Designing a minibinder for a bacterial four helix bundle protein

The target is a bacterial four helix bundle protein, or possibly one domain of it: MALARDVYQLTRSFPSEEKFGLVSQMRRAAVSIPSNIAEGQARKSTGEFVQFISTAEGSLAELDTQVQLSVDLGFSDPTHVARVSDAVTELKRMLNGLRRSLLKR

The starting minibinder is: MSEAYYRERLQYLASRIYLEVAYLATGEEPTEEELEALYEEVRSDDEKAEALKAKLREHPGVSSEEQLEAIVEQIRRAAFR

Modelled complex:
């Protein structure tokens, strides 16, 4: 899975006027998700880790919405949309699984 | 699946995303071999780790120096495969 690569490829076809709008927002989300996972894992408490997971899940939801908006606006290549959507779905499943495991403690 | 499974899988995926962003910021799509080489360089060379942090610091998805340090530590502890 290559979320950042897939998001960068998807957003390359967007109109230039979106460079500081939707392109920037989507590329920010693609990096923010792993950044919050990394910071959460560096924390000492399970409660803090769960909070960073929740932040990452928020960024995933944001990215998912932005992908759908790009489809609705006609910016997107369907092949790239499918790759990003699949990656988002897998990450949601994995973050949910990790959260459940941490809370079973 | 166990916590260890999910933690290790997410750690691996997160490490690859950072290395991909570093290469994509240069305007070139890296090969798998180039990503693996960068990954190993960051693990073994403090100067390369600082260079990665410098590139990531400019990215709006990274919000703090604490995140940058956590990213490098995650790469150094991750099983790369």
């Amino acid at each position: 899975m290559a979320l950042a690569r897939d998001v960068y490829q998807l957003t390359r076809s967007f109109p230039s006027e979106e460079k500081f709008g939707l392109v920037s927002q989507m590329r920010r989300a693609a990096v923010s998700i792993p950044s919050n996972i990394a910071e959460g894992q560096a924390r000492k408490s399970t409660g803090e880790f769960v909070q960073f997971i929740s932040t990452a899940e928020g960024s995933l939801a944001e990215l998912d919405t932005q992908v759908q908006l790009s489809v609705d606006l006609g910016f997107s290549d369907p092949t790239h949309v499918a790759r990003v959507s699949d990656a988002v779905t897998e990450l949601k499943r994995m973050l949910n699984g990790l959260r459940r495991s941490l809370l079973k403690r | 699946m166990s916590e260890a499974y999910y933690r290790e899988r997410l750690q691996y995926l997160a490490s690859r995303i950072y290395l991909e962003v570093a290469y994509l910021a240069t305007g070139e799509e890296p090969t798998e071999e180039e990503l693996e080489a960068l990954y190993e360089e960051v693990r073994s060379d403090d100067e390369k780790a600082e260079a990665l942090k410098a590139k990531l610091r400019e990215h709006p998805g990274v919000s703090s120096e604490e995140q940058l340090e956590a990213i490098v530590e995650q790469i150094r502890r991750a099983a790369f495969r």

All structures and binding effects here are model predictions, and experiments might show something different.

We begin with three changes to the binder: R to Q at position 7, Q to K at 67 and E to D at 69. R7 lies against target F49, near the like charge of target R105; Q67 touches target S35 and hydrogen bonds to target E39; E69 has no lasting contact. Predicted binding is reduced. The model cannot place this binder reliably, so we cannot single out a cause, and the starting design remains our template, the best so far.

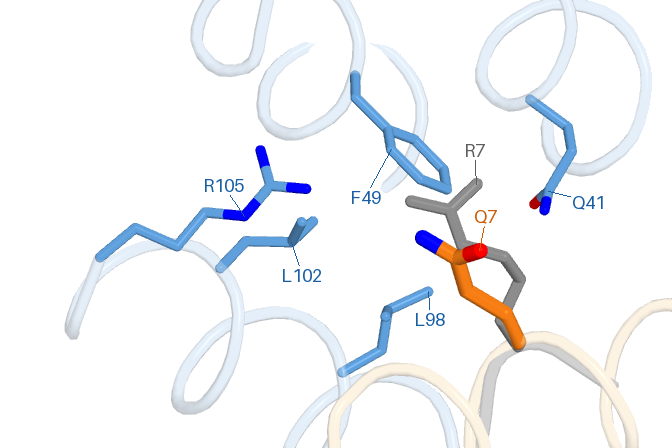
R to Q at position 7, with the old side chain gray, the new one orange, and target Q41, F49, L98, L102 and R105 blue. Only one of the repeated predictions is pictured each time, with dashes for its possible hydrogen bonds; the text goes by what most predictions agree on, which may be fewer bonds.

Step two changes M to P at position 1, A to I at 25 and Q to L at 74. M1 grazes target S101, A25 has no steady partner, and Q74 rests on target A38. The modelled interface improves greatly. P1 still grazes S101, I25 brushes target Y8, and L74 covers target I37 as well as A38. Binder Q11 also gains a hydrogen bond to target Q41. Leucine plausibly suits that nonpolar patch, but the changes share the credit, and all enter the template.

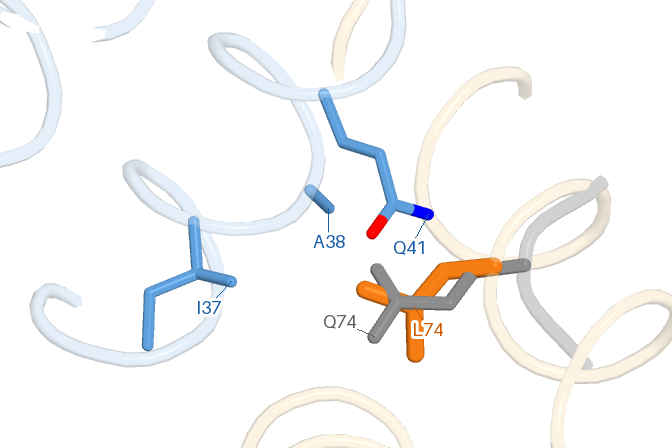
Q to L at position 74, beside target I37, A38 and Q41.

Next come R to L at position 9, E to V at 20 and L to E at 35. R9 touches target M94 and forms a salt bridge with target E90, E20 forms one with target R5, and L35 just reaches R5. Predicted binding falls sharply, with no dependable placement. Removing both salt bridges may contribute, and we keep the template.

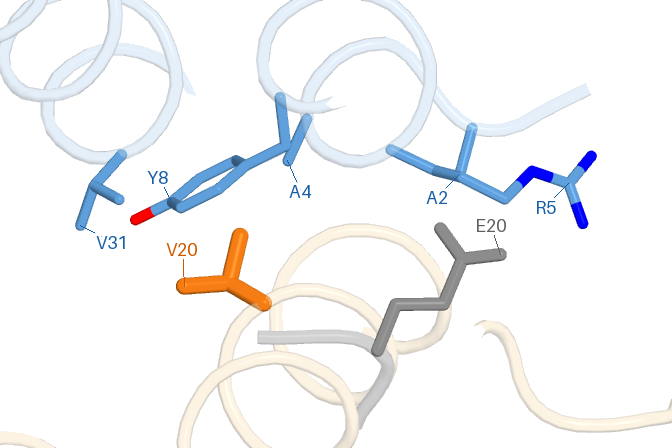
E to V at position 20, with target A2, A4, R5, Y8 and V31.

Step four combines E to Y at position 3, I to R at 17 and A to H at 70. On the target, E3 touches S101 and L102 and pairs with R105, I17 sits among L3, A4 and P34, and A70 meets A38. The set is expected to hurt badly and is dropped. No reliable complex emerges; a lost salt bridge, a charge in a nonpolar site and crowding are all possible causes.

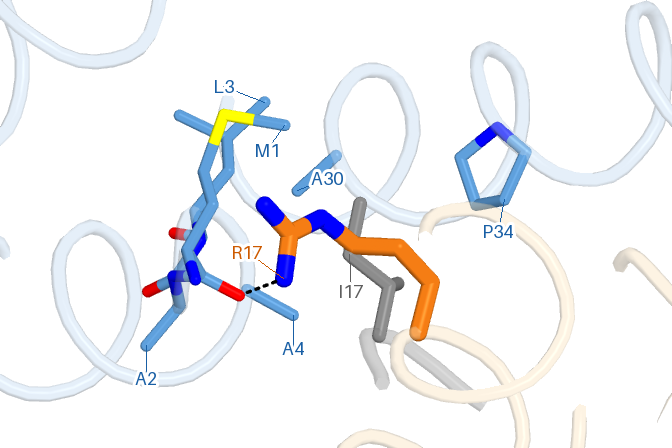
I to R at position 17, near target L3, A4, A30 and P34.

Now we try V to A at position 21, where valine lightly touches target A4 and V31. Predicted binding is essentially unchanged. Alanine still brushes V31, and binder Y18 now reaches it too, suggesting that the valine contributes little. The template retains V21.

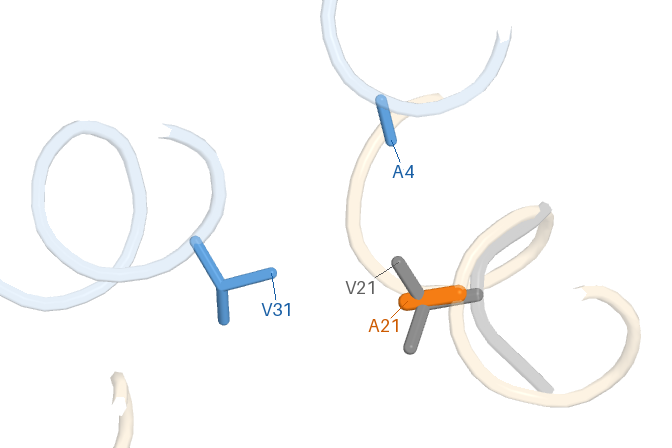
V to A at position 21, beside target A4 and V31.

Step six brings R to M at position 16, I to L at 71 and R to I at 77. R16 is near the like charge of target R5, I71 grazes target S35 and A38, and R77 grazes target Q41. The modelled interface deteriorates markedly. M16 skims target M1, L71 sits more firmly on S35 and A38, and I77 has no steady contact. Binder E20 and L24 lose their salt bridge and packing, respectively, with R5, which may outweigh any relief from repulsion. None of these changes is kept.

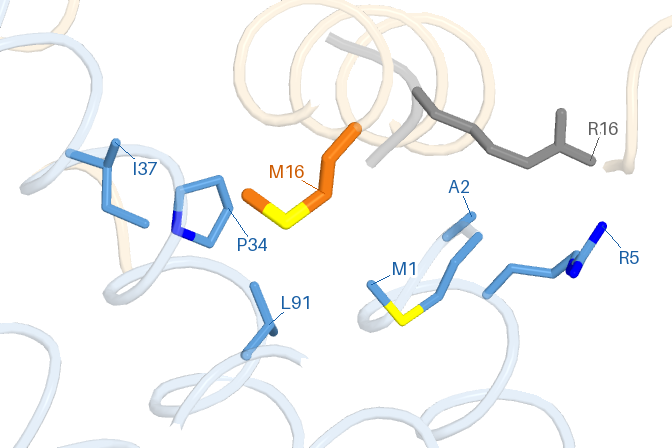
R to M at position 16, with target residues including M1, A2 and R5.

We turn to Q to M at position 11, whose glutamine touches and hydrogen bonds to target Q41. Predicted binding stays about level. Methionine keeps the contact, while binder R7 picks up a hydrogen bond to Q41, perhaps compensating. Q11 stays in the template.

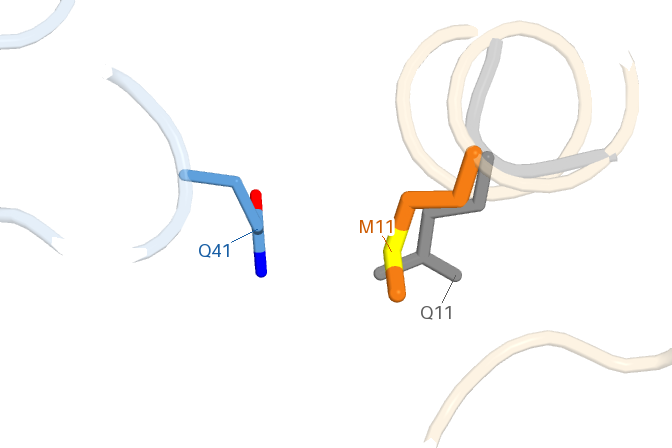
Q to M at position 11, facing target Q41.

Step eight is H to E at position 59, in a binder loop. The histidine hydrogen bonds to target Y8 and leans on target V31. This change is expected to reduce affinity substantially, so we discard it. Glutamate preserves the hydrogen bond but loses V31, which suggests that the ring's packing matters.

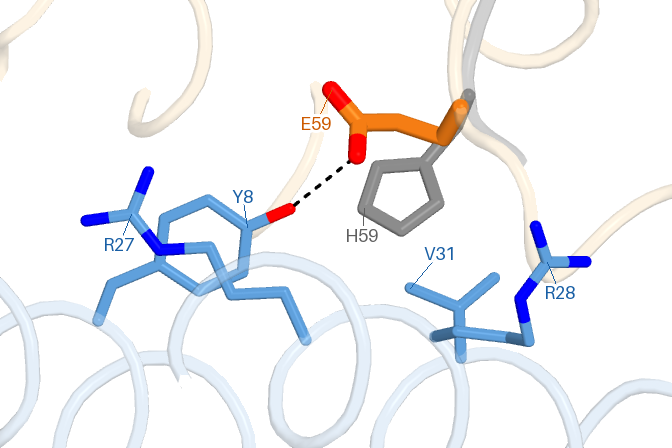
H to E at position 59, with target Y8, R27, R28 and V31.

Next door, we change P to A at position 60, where proline rests against target R28. Predicted binding is much reduced. Alanine meets target V31 instead, and binder L13 and I17 lose contact with target L91 and A4, respectively. Proline's rigidity may hold the loop in register, and we retain it.

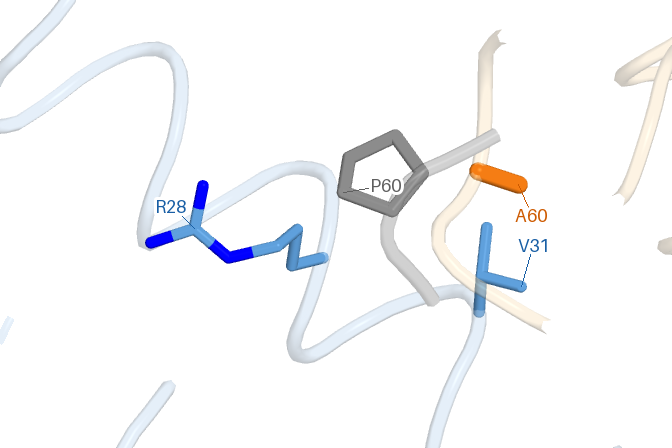
P to A at position 60, beside target R28 and V31.

Step ten changes G to V at position 27, a loop residue in faint contact with target R12. The modelled interface deteriorates severely. Valine touches R12 just as faintly, but binder E20 loses its salt bridge to target R5, and binder P30 its backbone hydrogen bond to the same residue. The loop may need a backbone shape that glycine adopts easily, so G27 stays.

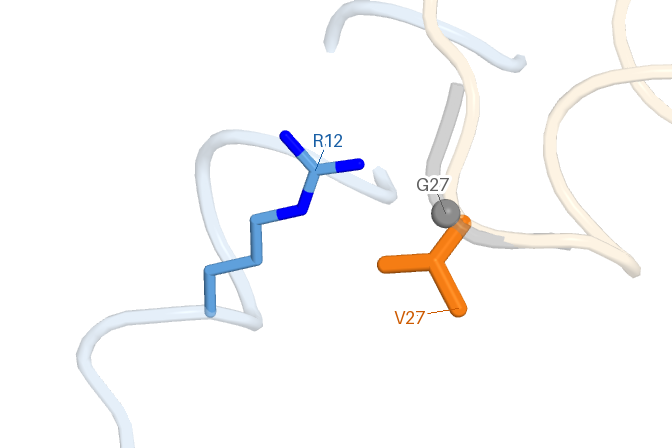
G to V at position 27, near target R12.

Now consider L to I at position 10, in the binder's first helix, nestled among target I37, M94, L95 and L98. The change is expected to enhance affinity, and it joins the template. Isoleucine has the same partners, and the salt bridge from binder R9 to target E90 is actually lost. The contacts do not explain the gain, though the different branching may fit this hydrophobic site better.

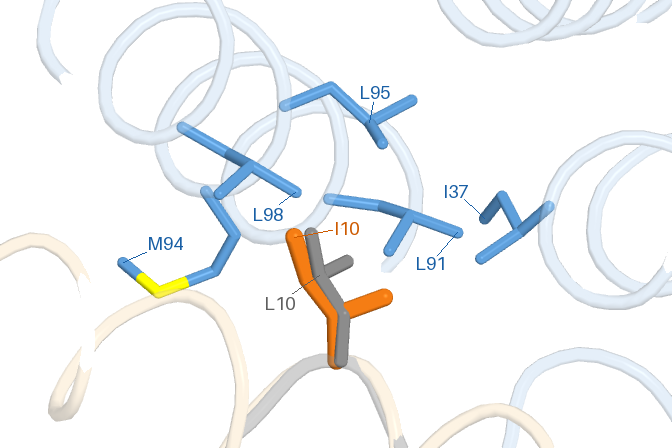
L to I at position 10, among target I37, L91, M94, L95 and L98.

Step twelve is I to L at position 17, where isoleucine contacts target L3, A4 and P34. Predicted binding drops steeply, and the template keeps I17. Leucine touches the same residues, so the contacts offer no explanation; this site may be sensitive to side-chain shape.

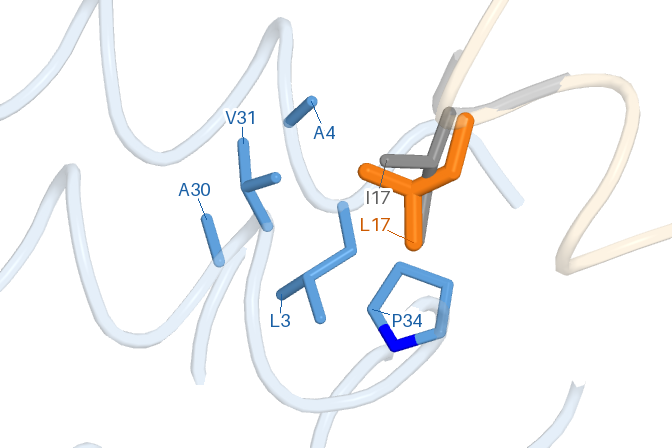
I to L at position 17, with target L3, A4, A30, V31 and P34.

We then combine I to L at position 17 with R to K at 7 and P to V at 60. I17 has those same partners, R7 lies near target R105, and P60 touches target R28. The combination is expected to hurt greatly and is set aside. The binder's position becomes uncertain. L17 is already costly alone, and losing the proline may add to that, but we cannot judge the lysine separately.

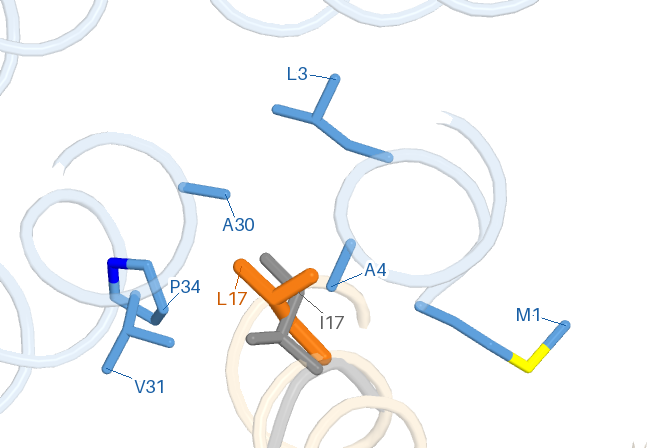
I to L at position 17 within the combination, near target M1, L3, A4 and P34.

Step fourteen changes P to I at position 30, a loop residue whose backbone hydrogen bonds to target R5. Here the modelled interface deteriorates strongly. Isoleucine only grazes R5, without the bond, and binder E29 stops packing against target Q9. Proline probably positions this backbone, and it stays.

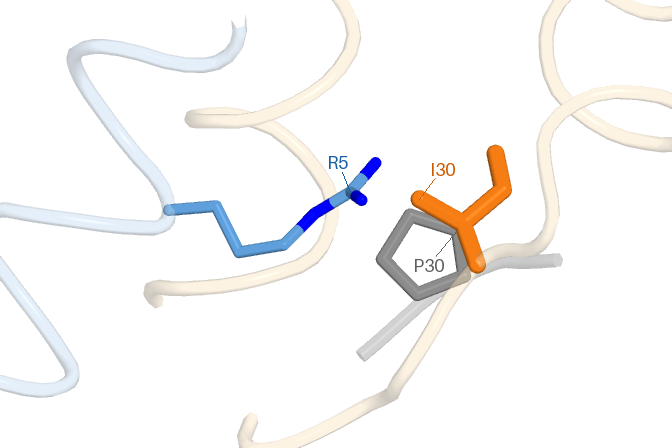
P to I at position 30, beside target R5.

Next is L to E at position 24, where leucine lies across target A4, R5 and Y8. A large reduction in affinity is expected, and the model finds no trustworthy arrangement. Despite the nearby arginine, this site seems to need nonpolar packing that a carboxylate cannot supply. We keep L24.

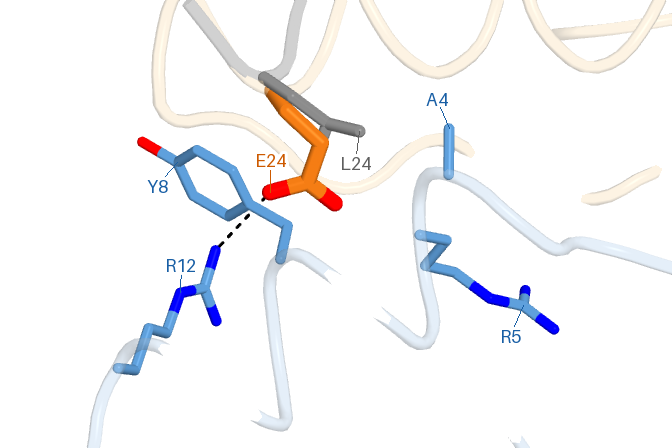
L to E at position 24, with target A4, R5, Y8 and R12.

Step sixteen is A to L at position 70, on the binder's fourth helix, against target A38. Predicted binding is reduced. Leucine contacts target E39 instead, while hydrogen bonds from binder Q67 to E39 and from the binder G61 backbone to target S35 disappear. The extra bulk may push the surfaces apart, so alanine remains.

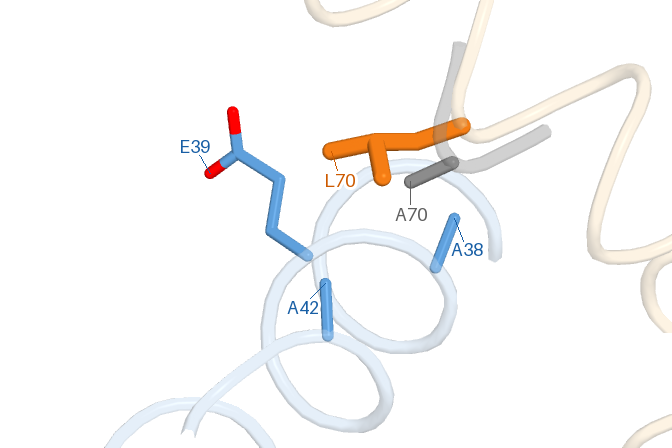
A to L at position 70, near target A38, E39 and A42.

Then we try Y to F at position 18. The tyrosine lies against target P34 and hydrogen bonds to the backbones of P34 and target S35, as well as to the S35 side chain. The change is expected to help, and the template takes it. Phenylalanine makes none of those bonds but sits against both residues. Perhaps the hydroxyl's bonds do not repay the cost of taking it out of water.

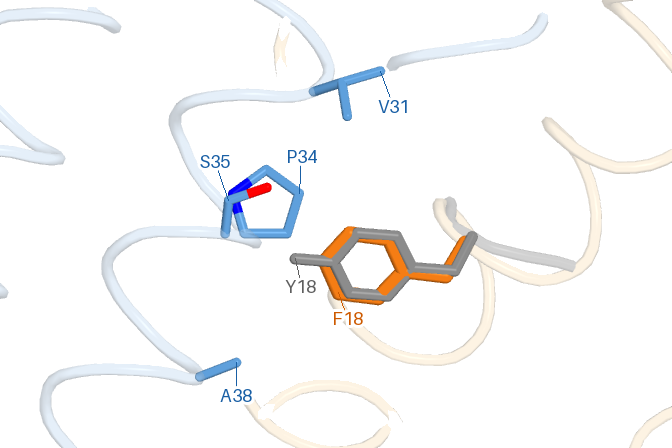
Y to F at position 18, with target V31, P34, S35 and A38.

The best design overall carries P1, I10, F18, I25 and L74, and its predicted binding is greatly improved over the start, with a confidently modelled interface: PSEAYYRERIQYLASRIFLEVAYLITGEEPTEEELEALYEEVRSDDEKAEALKAKLREHPGVSSEEQLEAIVELIRRAAFR

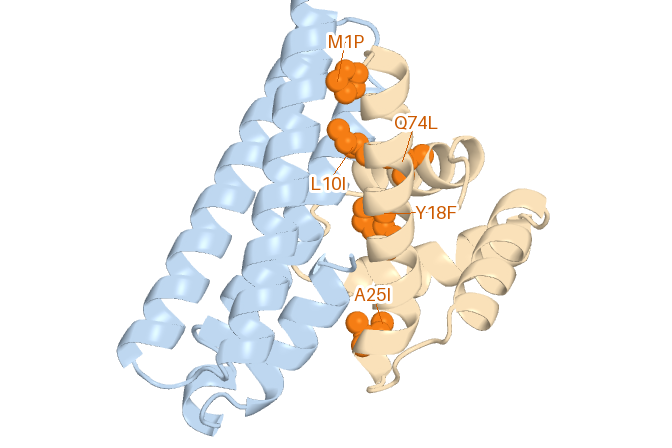
The final complex, with the target pale blue, the binder pale orange and the changed side chains as orange spheres.

So what does this target want? The predictions favor a first helix with well-fitted nonpolar side chains: isoleucine at 10 against target I37, M94, L95 and L98, isoleucine at 17 by target L3, A4 and P34, phenylalanine at 18 on target P34 and S35, and leucine at 24 across target A4, R5 and Y8. Near target A38, they favor a small residue at 70 and, with less certainty, leucine at 74.

In the binder's loops, they favor G27, P30, H59 and P60. Binder E3 and E20 pair with target R105 and R5, although neither is tested alone, while positions 11 and 21 tolerate the changes tried. The predictions argue against charge at 24, bulk at 70 and replacing those loop residues, and against treating leucine and isoleucine as interchangeable.